# Designing a minibinder against a Cardinium RepL domain protein

The target is a plasmid replication protein RepL domain-containing protein from unclassified Candidatus Cardinium.

Target sequence: MRDFKEHAASPFLEKHVKEFDIPTVMLNLSKSSQKFIKYMLNRNLFSEEKMLIDIDDFLSVSGYKTKTSVFRILKELCQKDILARTKYRCIYWVNSGLIDKSLDK

Starting binder sequence: QKEKKLKELRKEYKKRKKKAKKKIRKLKKKSGGSPASRAKIKKKGRSMMRIILLYLFDNFLVQ

Co-folded model of the target and the binder:
Amino acid sequence: MRDFKEHAASPFLEKHVKEFDIPTVMLNLSKSSQKFIKYMLNRNLFSEEKMLIDIDDFLSVSGYKTKTSVFRILKELCQKDILARTKYRCIYWVNSGLIDKSLDK
Amino acid sequence: QKEKKLKELRKEYKKRKKKAKKKIRKLKKKSGGSPASRAKIKKKGRSMMRIILLYLFDNFLVQ
């Protein structure tokens, strides 16, 4: 679902599967969103279904100056179905299919 | 330019994913198929996939 809808439960569970063309998705992301994905990978945040975002930590490692930059990134990631909104501003559902689906046999 | 980069990224992604799948299959053959061993193998696969994606970002997706 896109960035306008709040989700009471993860839209990325087994019964709600979204296919990724990972190379295409990675190349079509903005550079700032690519930085955020890399940050999530380094913090192993794709291993859980829900993420509490530590905005100050990301700002410190990325060099971005404002929280607005982070929320713009989060909006793009929701539009690409990598994240999904909850009713809480700093908590997002995470599409673990980015790391699960490719090697899951 | 972008199309060439996409082709190179797809090639490297497939190559590294194929190597990782071979390793996962070997681990599955060694295990007894228990729930605990399946969870351990799934965790290993996630770790390998995380490493692949980080490699691709570092080498193909210039910031």

Nothing here is measured in the laboratory: all structures and effects on binding are computed predictions.

## 1. F57L

F57L in the binder is predicted to strengthen binding to the target. From the binder's second helix, phenylalanine lies against target M26, Q34, I37 and L41. Leucine keeps Q34 and I37, gives up M26 and L41, and reaches target K38. Nearby, binder L61 gains contact with target Q34. A plausible inference is that the smaller aliphatic side chain lets the helix settle better than a rigid ring does. This variant becomes the working design.

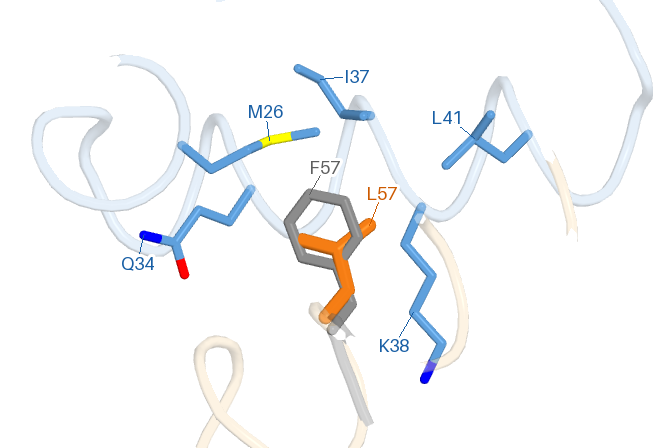
F57L beside target M26, Q34, I37, K38 and L41, with the old side chain gray, the new one orange and target residues blue. Each close-up shows one of several predicted models, with close polar atoms joined by dashes; the discussion ignores those that don't recur across predictions.

## 2. K17R

The bottom line on K17R is that predicted binding is essentially unaffected. On the binder's first helix, lysine forms a salt bridge with target E19, rests against target S102 and hydrogen-bonds to its backbone. Arginine keeps the positive charge but retains only the hydrogen bond, which suggests that the salt bridge contributes little. The working design keeps K17.

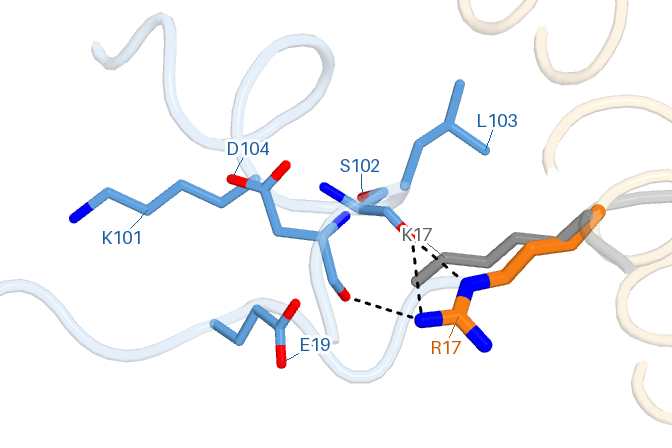
K17R with target E19 and the stretch from K101 to D104.

## 3. D58F

After D58F, the binder is expected to bind more loosely. The aspartate, on the second helix, pairs with the positive charge of target K38. Phenylalanine only grazes that lysine. The likely cost is the exchange of a salt bridge for a hydrophobic ring with little to bury itself against. D58 stays.

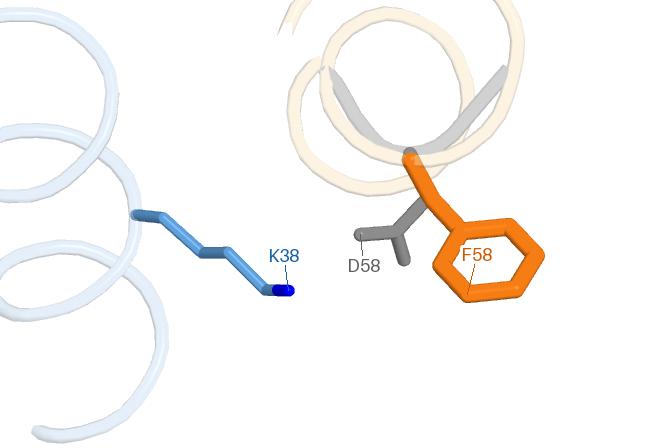
D58F next to target K38.

## 4. Y13F+K21Q

Y13F+K21Q leaves predicted binding about as it is. Both positions lie on the binder's first helix. Phenylalanine covers target I22 and P23 as tyrosine does, and glutamine takes over lysine's contact with target L103. The tyrosine hydroxyl and the lysine charge thus seem dispensable here, although they are only removed together. Neither mutation is kept.

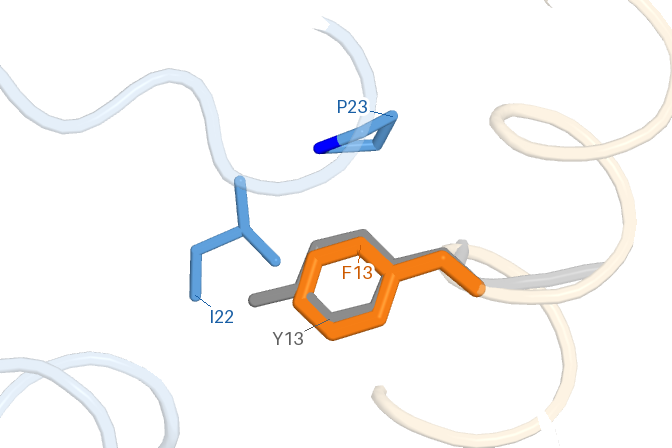
Y13F with target I22 and P23.

## 5. L9P

For L9P, the prediction comes down to poorer binding. Leucine on the binder's first helix sits against target P23, which proline hardly reaches. Proline also lacks the backbone amide hydrogen that a helix uses for bonding, so it may distort this segment as well as thin the packing. The working design retains L9.

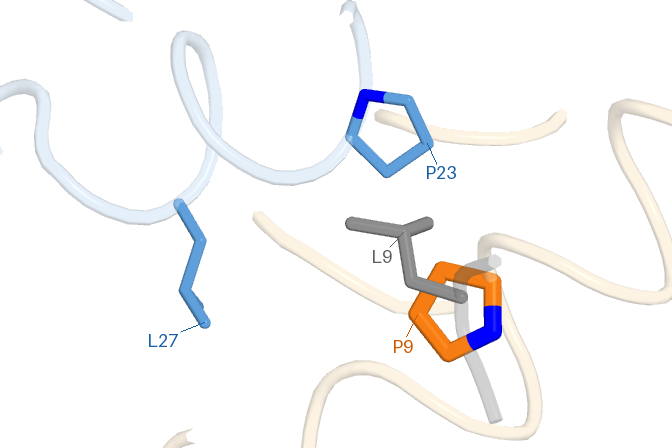
L9P near target P23 and L27.

## 6. K17F

With K17F, the binder is expected to bind much as before. The ring gives up lysine's interactions with target E19 and S102 and lies against target K101 and L103 instead. Further along the first helix, binder I24 meets target L103, and binder K28 forms a salt bridge with target D104. Gains may offset losses, or position 17 may simply matter little, as K17R also suggests. The mutation is not adopted.

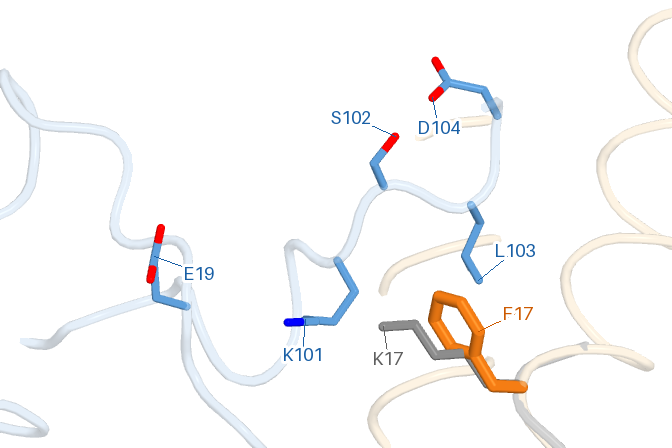
K17F with target E19, K101, S102, L103 and D104.

## 7. L53F+L61R

L53F+L61R, both in the binder's second helix, is predicted to weaken binding greatly. Binder L53 occupies a hydrophobic patch formed by target I22, L41 and L98. Phenylalanine there loses L98 while adding target M26 and I37. Binder L61 lies against target M26, L27 and Q34 and makes a backbone hydrogen bond to target K31. Arginine loses all of these and brings its positive charge close to target K38.

Lost packing and repulsion at position 61 could explain the result, as could a poorly fitting ring at 53, and this variant cannot separate them. Both mutations are discarded.

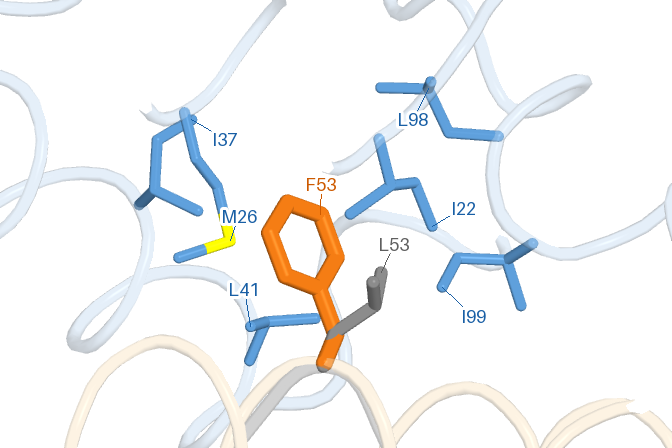
L53F among target I22, M26, I37, L41, L98 and I99.

## 8. L9M+N59T

The net result of L9M+N59T is little change in predicted binding. Methionine, a hydrophobic residue well suited to helices, preserves leucine's contact with target P23. At position 59, on the binder's second helix, neither asparagine nor threonine makes lasting contact with the target. The central interactions appear undisturbed, and the working design stays as it is.

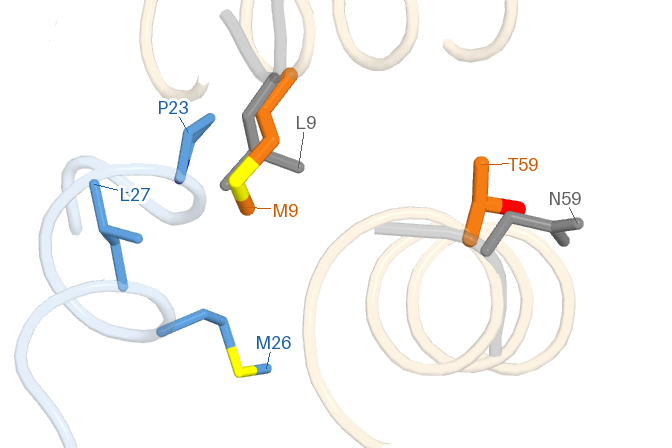
L9M+N59T, shown with target P23, M26 and L27.

## 9. L9I

After L9I, the binder is predicted to hold the target about as well as before. Isoleucine meets target P23 just as leucine does. Taken with the methionine and proline variants, this suggests that binder position 9 accepts various sizeable aliphatic side chains, provided they reach the target and allow a regular helix. L9 remains.

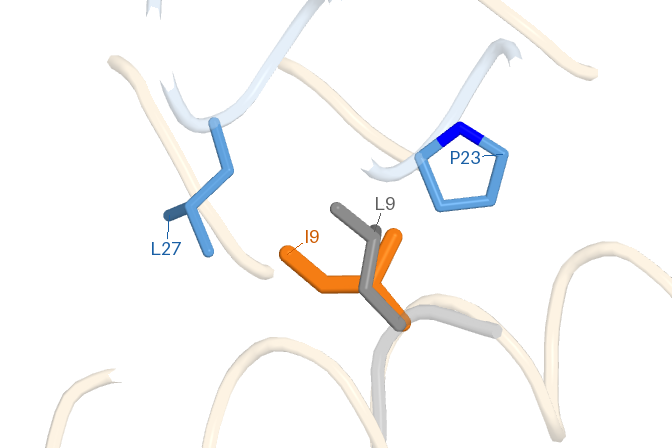
L9I beside target P23 and L27.

## 10. K21R+L53M

K21R+L53M strengthens the modelled binding. On the binder's first helix, arginine keeps lysine's contact with target L103 and adds hydrogen bonds to target S102, including its backbone. On the second, methionine keeps leucine's contacts with target L41 and L98, though not with I22 in this structure.

Arginine's guanidinium group is a versatile hydrogen-bond donor, and methionine can flex to fit an uneven hydrophobic surface. Either could account for the gain, since neither is tested alone. Both enter the working design.

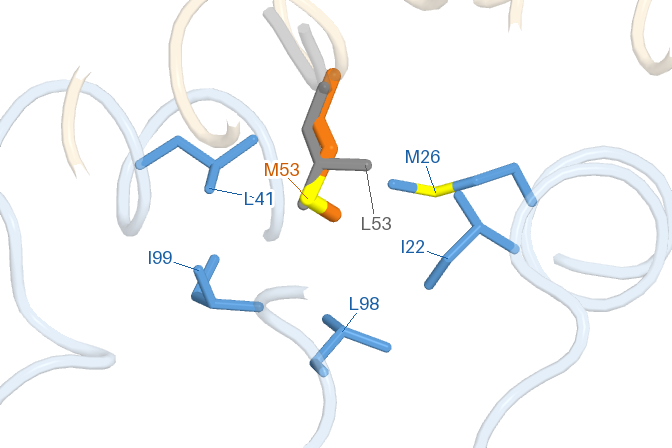
L53M among target I22, M26, L41, L98 and I99.

## 11. R10K

The bottom line on R10K is poorer predicted binding. Arginine on the binder's first helix forms a salt bridge with target D21, leans on P23 and hydrogen-bonds to T24. Lysine keeps only the P23 contact. Positive charge alone appears insufficient, probably because engaging D21 and T24 together takes arginine's reach and broad head group. R10 is retained.

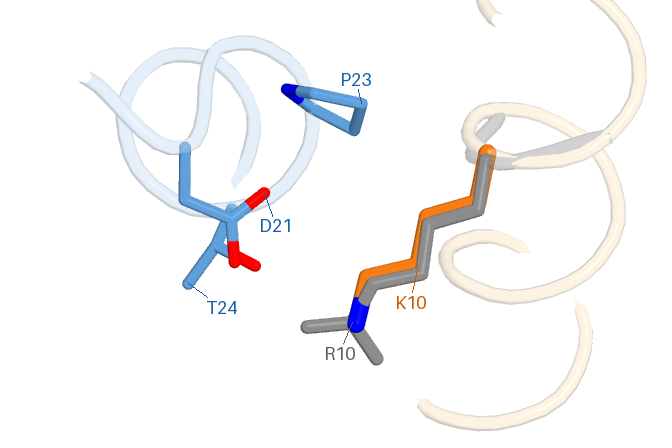
R10K with target D21, P23 and T24.

## 12. M49Y+L57W

After M49Y+L57W, the binder is expected to bind far more loosely. Both positions are on its second helix. Methionine touches target D100 and L103, whereas tyrosine contacts L98, I99, S102 and L103 and hydrogen-bonds to the L98 backbone. Tryptophan extends leucine's contacts with target Q34 and K38 to M26, I37 and L41, and bonds to the Q34 backbone.

These added contacts do not explain the decline. However, binder M53 loses target L98 and binder L54 loses target K38, so the bulky rings may unseat their neighbors. That would agree with F57L, but neither mutation can be blamed alone. Neither is kept.

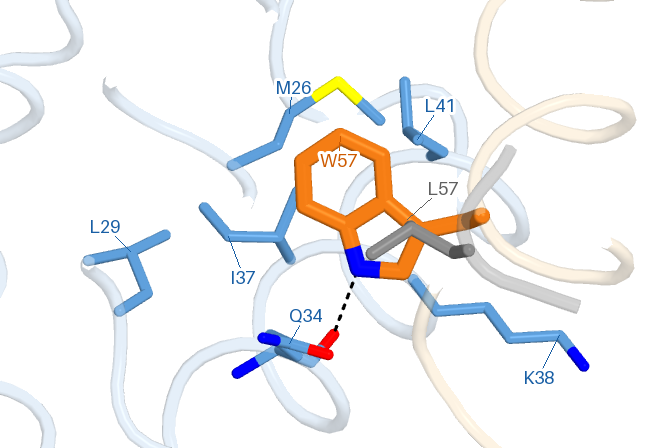
L57W with target M26, L29, Q34, I37, K38 and L41.

## 13. V62G

V62G in the binder leaves computed binding roughly as it is. Valine, in the loop after the second helix, touches target Q34 and K35 and makes a backbone hydrogen bond to Q34. Glycine has no persistent contact. Valine may contribute little, or gains elsewhere, such as a salt bridge from binder R46 to target D100, may compensate. Glycine is not carried forward.

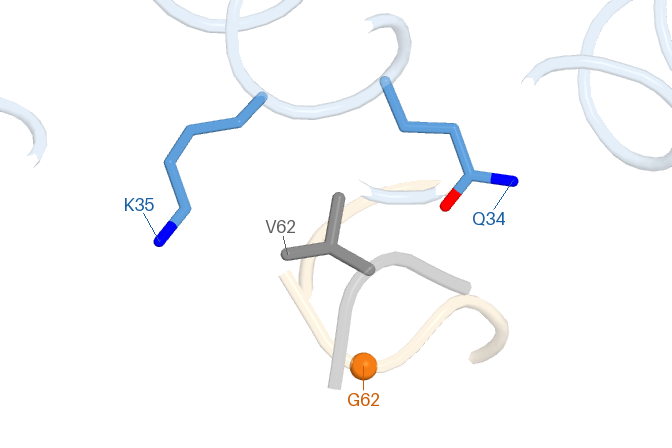
V62G near target Q34 and K35.

## 14. V62L

For V62L, the prediction comes down to improved binding. Leucine lies against target Q34 and K35 as valine does, without the backbone hydrogen bond, and elsewhere binder I24 gains contact with target L103. The contacts give no clear cause, though the longer side chain may better cover the nonpolar stems of Q34 and K35. V62L joins the working design.

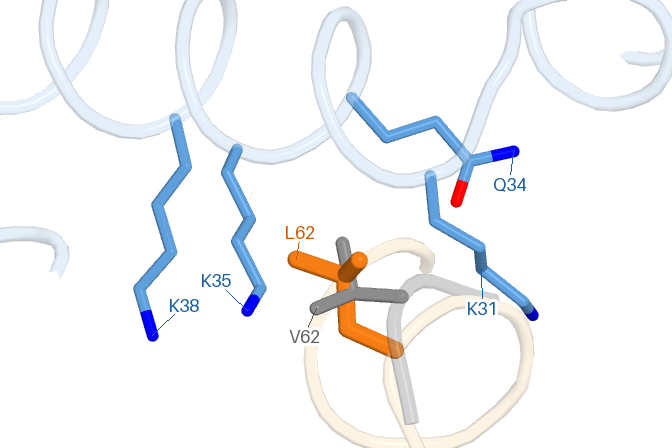
V62L with target K31, Q34, K35 and K38.

## 15. L62I

With L62I, the binder is predicted to bind less tightly. Isoleucine keeps target Q34 and K35 and also reaches K38, but binder I24 parts from target L103 and binder R50 loses a hydrogen bond to target N44. Isoleucine, like valine, branches next to the backbone, so leucine's more distant branch may suit this site better. L62 stays.

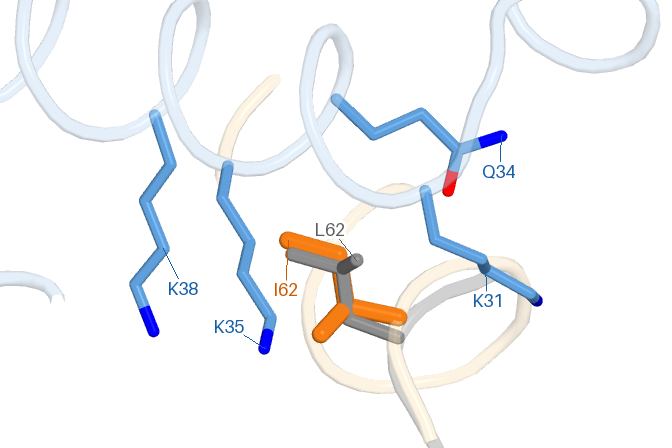
L62I with target K31, Q34, K35 and K38.

## 16. M53W

M53W in the binder is predicted to weaken binding sharply. In the current working design, methionine spans target I22, M26, L41 and L98. Tryptophan keeps I22 and M26 and adds P23, but loses L41 and L98. The large, rigid ring apparently cannot sit where methionine does. This single mutation also makes it more plausible that the ring contributes to the loss in L53F+L61R. M53 is kept.

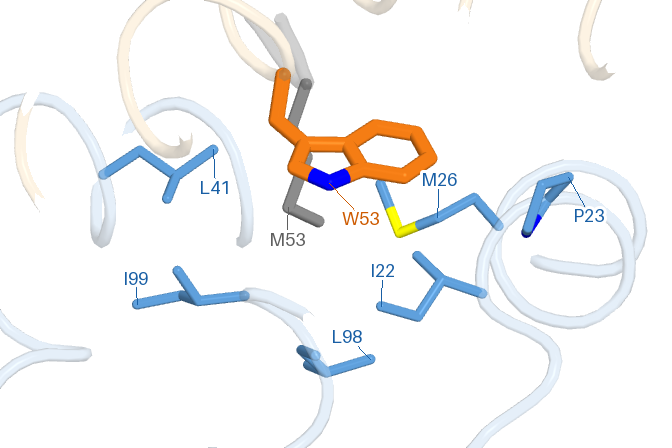
M53W among target I22, P23, M26, L41, L98 and I99.

## 17. R10Y

The net result of R10Y is poorer predicted binding. Tyrosine touches target D21 and P23 and hydrogen-bonds to D21 and T24, but being neutral it cannot replace arginine's salt bridge to D21. Lysine offers charge without these bonds and tyrosine offers bonds without charge, so the site seems to need both. The working design keeps R10.

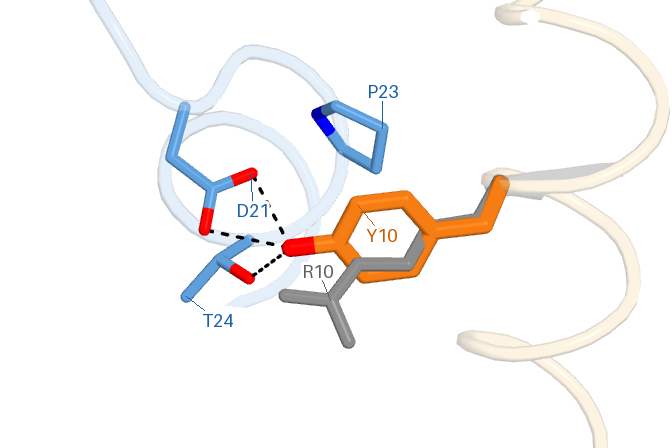
R10Y with target D21, P23 and T24.

## The final design and what the target wants

The best design overall carries K21R+L53M+F57L+V62L. It is predicted to bind far better than the starting binder, and its interface is modelled with confidence.

Final binder sequence: QKEKKLKELRKEYKKRKKKARKKIRKLKKKSGGSPASRAKIKKKGRSMMRIIMLYLLDNFLLQ

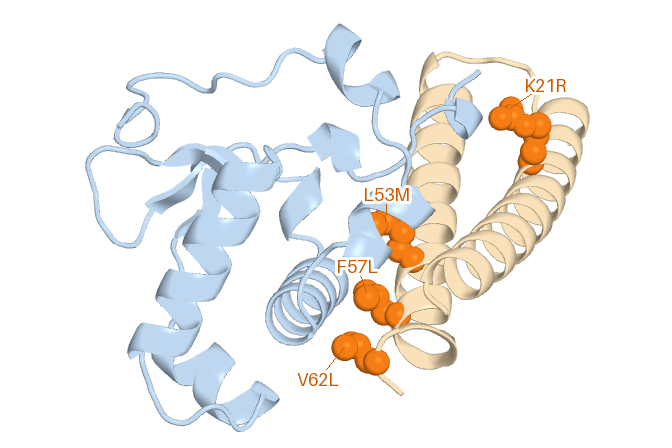
The whole final complex, with the target pale blue, the binder pale orange and side chains that differ from the start as orange spheres.

The predictions favor aliphatic side chains of moderate size along the binder's second helix. Binder M53 covers target I22, M26, L41 and L98, binder L57 meets target M26, Q34 and K38, and binder L61 lies on target M26 and L27. Just past the helix, leucine is the preferred residue tried at position 62, against target Q34 and K35.

Around this core, they favor well-matched polar partners: arginine at binder position 10 for target D21 and T24, and aspartate at 58 for target K38. Arginine at 21 bonds to target S102, though its predicted benefit is seen only together with M53. Other binder positions appear more forgiving. Position 9 accepts leucine, isoleucine or methionine, 13 accepts tyrosine or phenylalanine, and 17 accepts lysine, arginine or phenylalanine.

The predictions argue against proline at binder position 9, against giving up the salt bridges at 10 and 58, and against aromatic rings at 53 and 57. Tyrosine at 49 and arginine at 61 are also suspect, although each appears only in a double mutation. On this target's hydrophobic surface, the models favor a side chain that fits over one that merely touches more.